User: What surface does this minibinder cover on its target, the signal recognition particle 19 kDa protein from Thermoprotei?

Target: MAKRIIVWPEYFDSTLPRRYGRRVPKELAIPLPSAEDIVSACTSLGLTCEEVKDKKYPRTWYRSRGCIVIEVEEDNAKKSDIVKAIARELSSRKSKDLLI

Starting binder: TTSTTTTIIIQIYQQFEIFQKVAEAFDEEQDELEDREEEVKERIKKGGGEGSEEDREELEELEERIEWNEEMQDFFEDALEKLRRILEKLLRET

Computed backbone of the complex, before any changes:
């Protein structure tokens, strides 16, 4: 059975404390990730995901970058595992982006 | 009706503030739970990677508490976003 998971760029943002929405340790986070970064990371991981621009993260809504809806095929897939996988992919990409 | 609309807007702000405080409490608990989880994982690593039965049971309990906490965070994130949308619509109509 497929299910839908919502992730926010704030989950991965190293500039935010957890009370503002960060869900991974700062060591796995990157500064100011965009929804586009997250969609690209999802695609590299083979996940089906879609950016939803009209939703705003409530605790930082004035800076909102939308959210990403991820469709998961497996009932026992944990959101936290998916979030950590995306964080690792984002961290890998940002190190390489320093060369651009 | 203007007075009624203003009362509704104030009530929504109050509900938003309450939900935000509850969400912050779960966020703070998340930090504590993850610190404890890291401590258990370090004990297992120090012991050669398997850990005792007590360590594995503690880790499983922490993972369950973390999952519950994350479900609560998801719930309040959704509720707060819905309240924000209602508030924006009401403010545009006034």

Reply: The modelled site spans loops and helical segments rich in arginine and lysine, mixed with aromatic residues and prolines. Every structure and binding verdict here comes from computation rather than experiment.

User: Is it correct that Glu77Lys, in the binder's second helix, outperforms the starting design?

Reply: The start has no reliable pose, so Glu77's contacts are unknown. The claim is incorrect: this design is predicted to underperform. It has no reliable pose either, though added positive charge may suit this basic surface poorly.

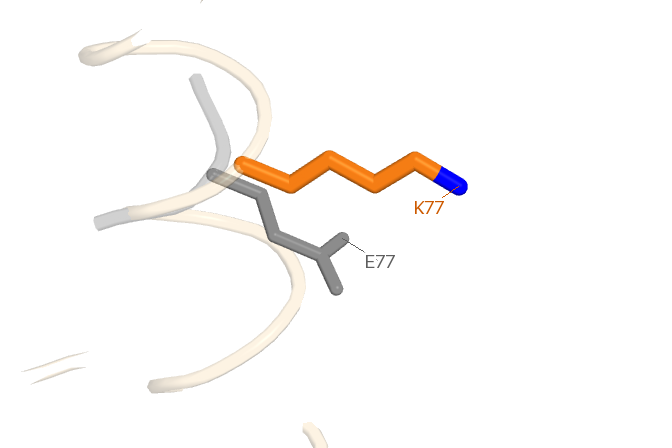
Glu77Lys, with the old side chain gray and the new one orange; target residues, blue in close-ups, are too distant to appear. Each close-up shows one of several predicted models, with close polar atoms joined by dashes; a bond that most other predictions lack is treated as absent in the text.

User: Tighter or looser binding after Gln73His, on the same helix?

Reply: Looser, by prediction. Neither version docks convincingly, so contacts cannot explain it.

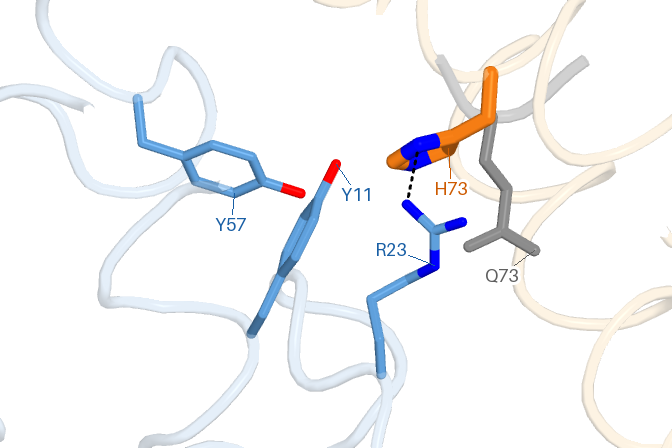
Gln73His with target Tyr11, Arg23 and Tyr57.

User: Does Glu88Met, farther along that helix, give the target a stronger partner?

Reply: No, a computationally equivalent one. Placement is uncertain before and after, and the start remains the best design so far.

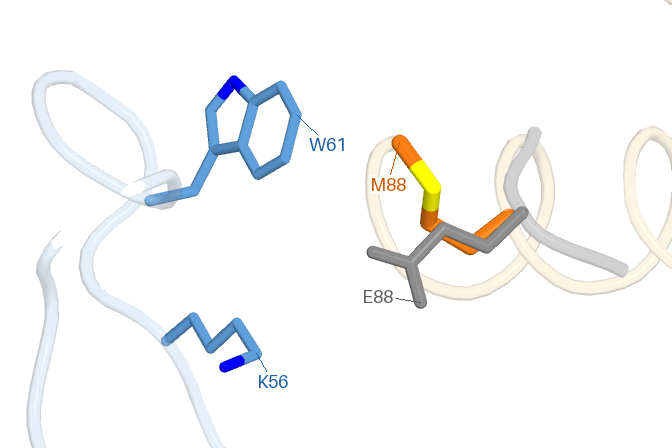
Glu88Met with target Lys56 and Trp61.

User: Is Leu80Ile, also in the second helix, worse at binding than the start?

Reply: Yes, it is predicted to be worse. There is still no dependable pose to explain why, although isoleucine's branching near the backbone generally suits helices less well.

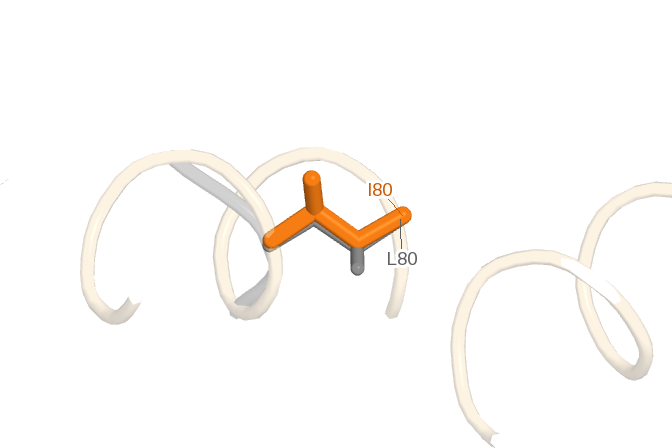
Leu80Ile, with no target residue near enough to draw.

User: True or false: Glu81Tyr, at the next position, would outperform the start.

Reply: True, it is expected to, and it becomes the best design so far. The binder now has a credible pose, with its Tyr81 against target Trp8 and Lys55. The ring probably offers a broad packing face that glutamate lacks.

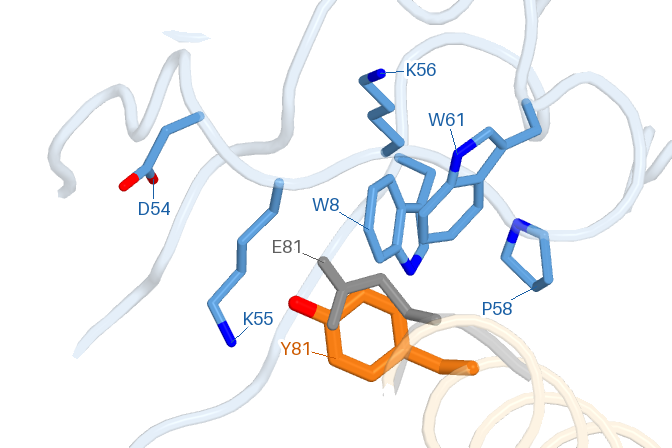
Glu81Tyr with target Trp8, Lys55, Pro58 and Trp61.

User: In the binder's first helix, Glu34 forms a salt bridge with target Arg18. Is it correct that adding Glu34Gln improves binding?

Reply: Incorrect; it is predicted to underperform, and the pose becomes uncertain. Glutamine is similar in size but neutral, which suggests that the charge matters.

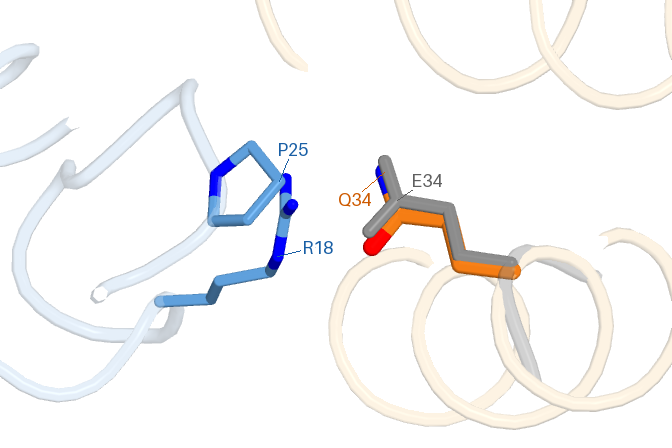
Glu34Gln with target Arg18 and Pro25.

User: Tighter or looser if that salt-bridging residue changes by Glu34Asp instead?

Reply: Neither, really, in the prediction, so Glu34 stays. The shorter Asp34 only grazes target Arg18, while binder Asp31 gains packing against that arginine and binder Tyr81 against target Pro58. These gains and the retained charge may offset the shorter reach.

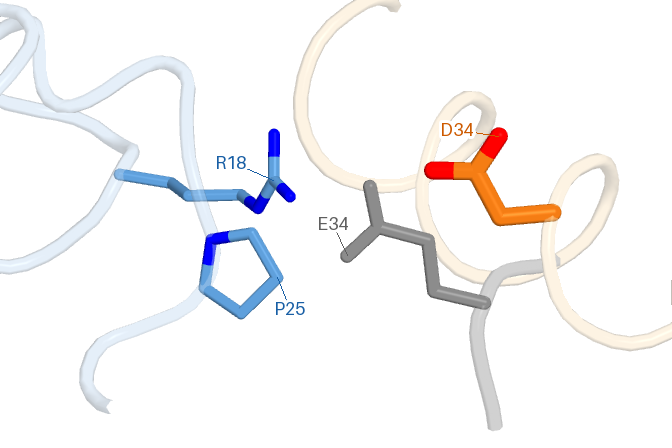
Glu34Asp with target Arg18 and Pro25.

User: Binder Asp31, a turn away, also makes a salt bridge to target Arg18. Does Asp31Glu give the target a stronger partner?

Reply: Yes, a stronger predicted partner, and the mutation is kept. Glu31 lies against the arginine instead of forming the salt bridge. Its extra carbon may allow a better fit while preserving negative charge nearby.

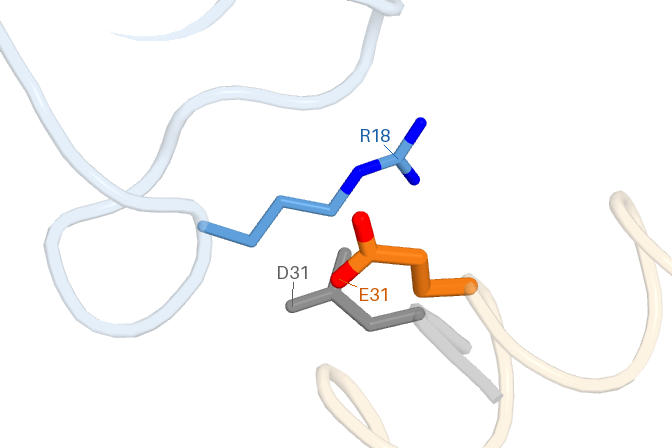
Asp31Glu with target Arg18.

User: Binder Tyr81 now rests against target Trp8, Lys55 and Pro58. Is Tyr81Leu worse than the best design so far?

Reply: Yes, modelled binding is worse. Leucine keeps target Trp8 and Pro58 but loses Lys55. Binder Glu88 also loses its salt bridge to target Lys56, although binder Glu67 gains one to target Lys78. A smaller aliphatic group seems to cover this patch less well.

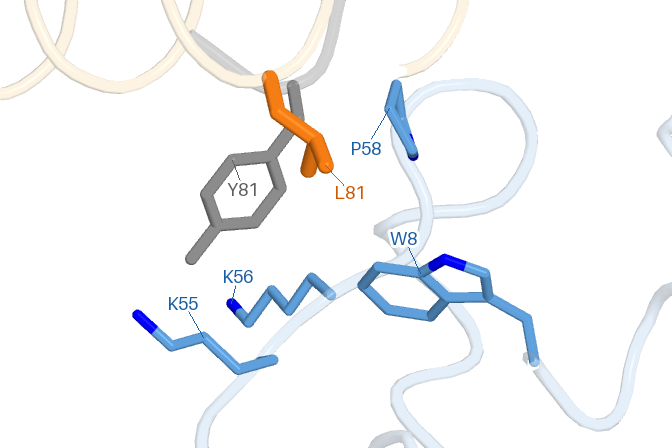
Tyr81Leu with target Trp8, Lys55, Lys56 and Pro58.

User: Glu70, in the binder's second helix, hydrogen-bonds to target Ser80. True or false: Glu70Ser would outperform the best design so far.

Reply: True, by prediction, and it carries forward. Ser70 has no consistent target contact in this design, so contacts do not explain the gain. A smaller side chain might simply be easier to accommodate.

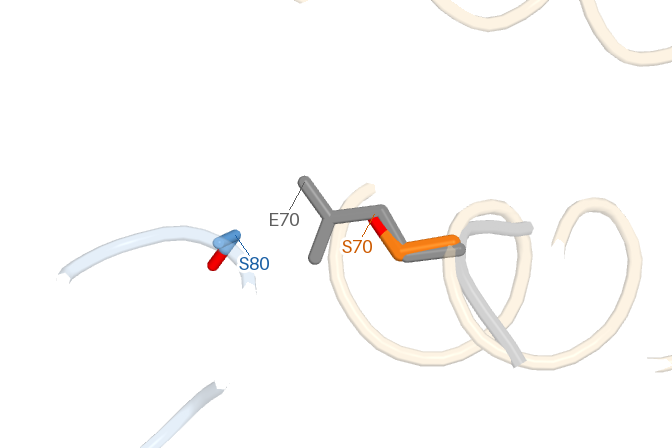
Glu70Ser with target Ser80.

User: Glu50 sits in a binder loop without any lasting target contact. Is it correct that Glu50Arg improves binding?

Reply: Incorrect; computed performance is on par, so Glu50 stays. Arginine finds no lasting partner either, probably explaining why the charge reversal matters so little.

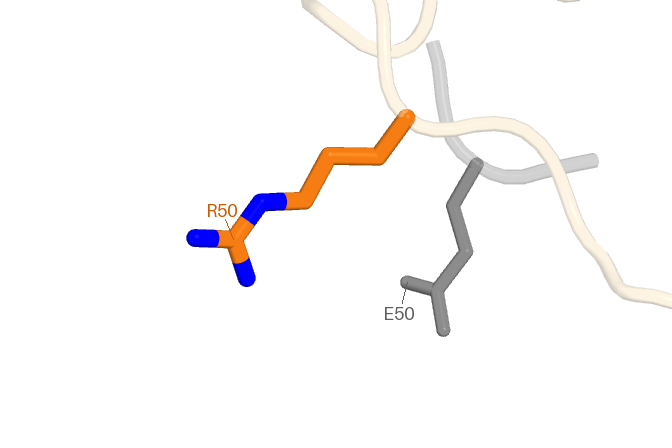
Glu50Arg, with no target residue near enough to draw.

User: Binder Glu77 now hydrogen-bonds to target Trp8, Tyr11 and Tyr57, lies against both tyrosines, and forms a salt bridge with target Arg23. Tighter or looser after Glu77Arg?

Reply: Far looser, the prediction says, and no trustworthy pose remains. Arginine cannot accept those hydrogen bonds and probably repels target Arg23. This agrees with the earlier result for lysine.

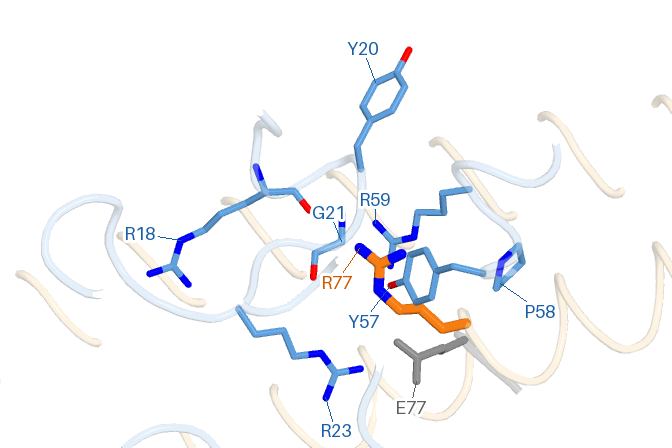
Glu77Arg with target Arg18, Arg23, Tyr57 and Arg59.

User: Gln30, in the binder's first helix, only brushes target Arg18. Does Gln30Leu make a stronger partner?

Reply: Yes, a stronger one as modelled, and it becomes the best design so far. Leu30 settles against target Arg23, plausibly using the hydrocarbon part of that side chain. Other gains may contribute: binder Gln20 hydrogen-bonds to the backbone of target Arg19, binder Glu34 meets target Pro25, and binder Glu37 forms a salt bridge with target Lys84.

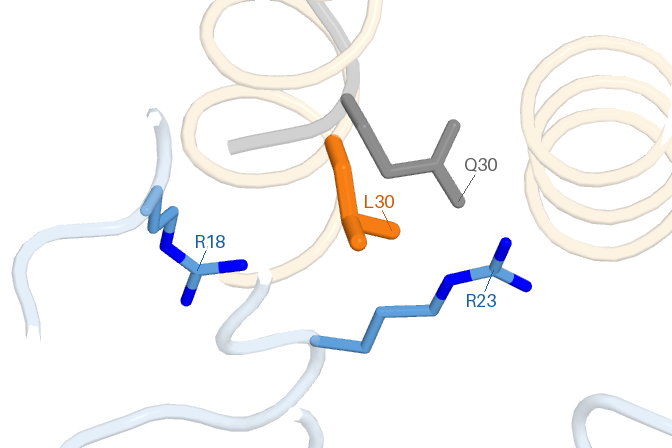
Gln30Leu with target Arg18 and Arg23.

User: Binder Gln73 hydrogen-bonds to target Arg59. Is Gln73Val worse at binding?

Reply: Yes, it is predicted to be far worse. Valine touches target Arg23 but cannot make that bond. Binder Glu77 gains packing and a salt bridge with target Arg59, yet binder Leu30 and Glu34 lose their packing against target Arg23 and Pro25, respectively. Since histidine also fares worse, glutamine's flexible reach and amide may both matter.

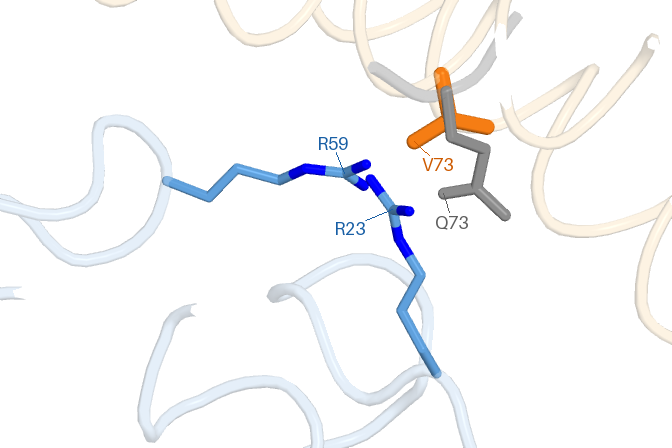
Gln73Val with target Arg23 and Arg59.

User: Glu67, in the binder's second helix, lies against target Lys78 and hydrogen-bonds to the backbone and side chain of target Ser80. True or false: Glu67Trp would outperform the best design so far.

Reply: False, it is expected to underperform by a wide margin. Tryptophan makes no stable target contact. Binder Phe16 and Gln73 gain contacts, but binder Gln20, Asp27 and Leu30 lose some. Replacing a polar anchor with a bulky ring probably shifts the binder.

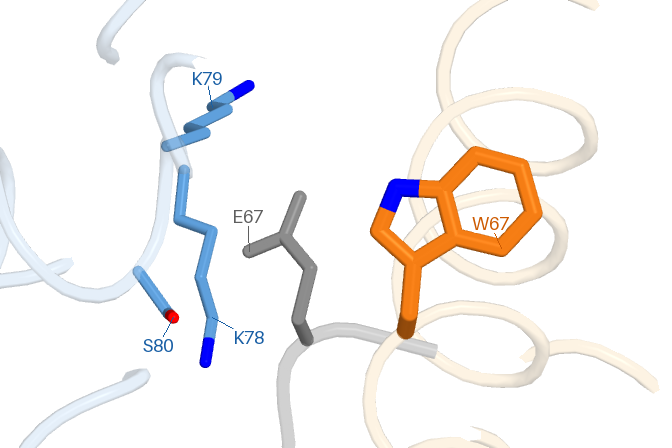
Glu67Trp with target Lys78, Lys79 and Ser80.

User: Asp27, in the binder's first helix, touches target Arg18 and forms a salt bridge with target Arg59. Is it correct that Asp27Lys improves binding?

Reply: Incorrect; predicted binding is far worse, and the binder can no longer be placed reliably. The likely cause is a positive charge beside two arginines, turning attraction into repulsion.

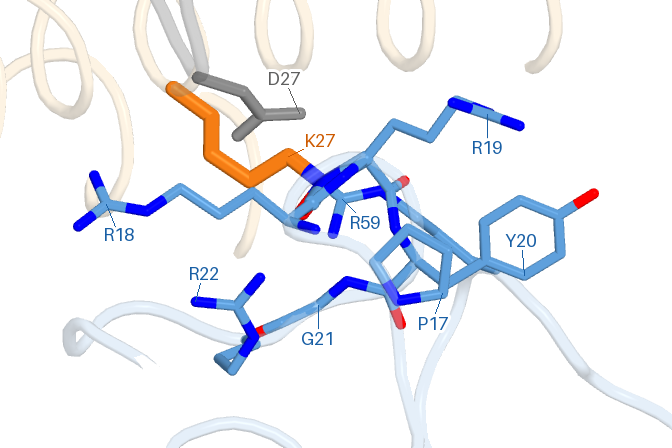
Asp27Lys with target Arg18, Arg19, Arg22 and Arg59.

User: Binder Tyr81 currently sits against target Trp8, Pro58 and Trp61. Tighter or looser after Tyr81Ile?

Reply: Much looser, as computed. Isoleucine retains target Trp8 and Pro58 but misses Trp61. Binder Ser70 gains a hydrogen bond to target Arg23, while binder Glu31, Glu77 and Arg84 lose contacts with target Arg18, Trp8 and Pro58, respectively. As with leucine, hydrophobicity alone appears unable to replace tyrosine.

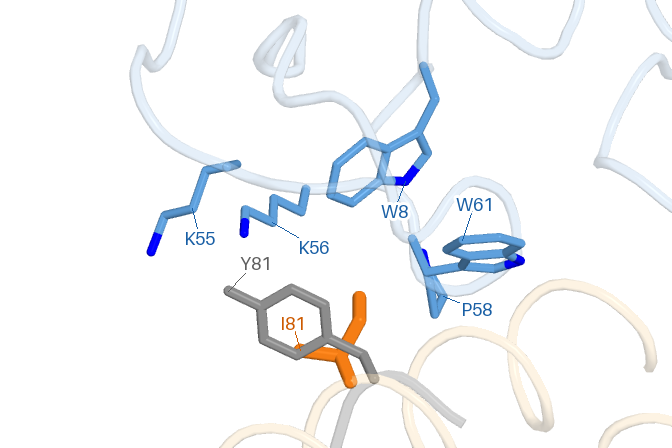
Tyr81Ile with target Trp8, Lys55, Pro58 and Trp61.

User: Binder Leu80 leans on target Pro58. Is Leu80Met worse than the best design so far?

Reply: No, it is predicted to be better, and it is kept. Met80 still meets target Pro58. Binder Glu67 gains a hydrogen bond to the backbone of target Lys79, and binder Ser70 gains one to target Arg23. Binder Glu77 trades its contacts with target Trp8 and Tyr11 for a salt bridge to target Arg59. Unbranched methionine may let the helix settle in a way that leucine and isoleucine do not.

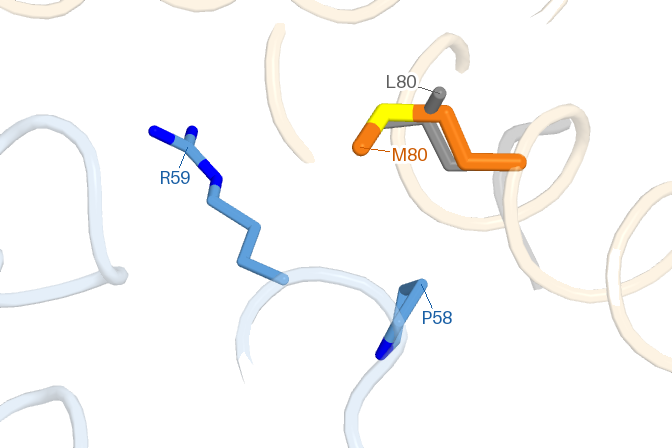
Leu80Met with target Pro58 and Arg59.

User: Which design is best overall?

Reply: The one combining Glu81Tyr, Asp31Glu, Glu70Ser, Gln30Leu and Leu80Met. Its interface is confidently modelled, and its predicted binding is far better than the start's.

Final binder: TTSTTTTIIIQIYQQFEIFQKVAEAFDEELEELEDREEEVKERIKKGGGEGSEEDREELEELEERIEWNSEMQDFFEDAMYKLRRILEKLLRET

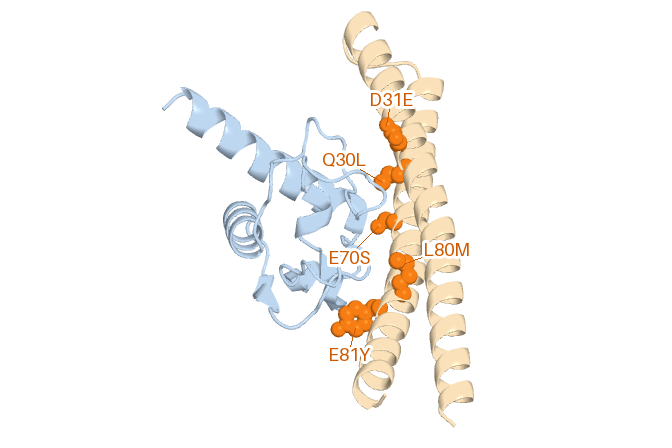
The final complex, with the target pale blue, the binder pale orange and side chains that differ from the start as orange spheres.

User: What does this target want from a binder?

Reply: The predictions favor acidic side chains facing its arginines and lysines. On the binder's first helix, Asp27 pairs with target Arg59, Glu31 and Glu34 meet target Arg18, and Glu37 pairs with target Lys84. On the second, Asp74 pairs with target Arg23 and Lys79, Glu77 with target Arg23 and Arg59, and Glu88 with target Lys56. Binder Glu67, Gln73 and the small Ser70 supply hydrogen bonds.

They also favor shaped packing: tyrosine at binder position 81 against target Lys55, Lys56, Pro58 and Trp61, flexible methionine at binder position 80 against target Pro58, and leucine at binder position 30 against target Arg23.

On the binder, they disfavor positive charge at 27 or 77, neutral glutamine at 34, tryptophan at 67, histidine or valine at 73, isoleucine at 80, and branched aliphatic replacements for Tyr81.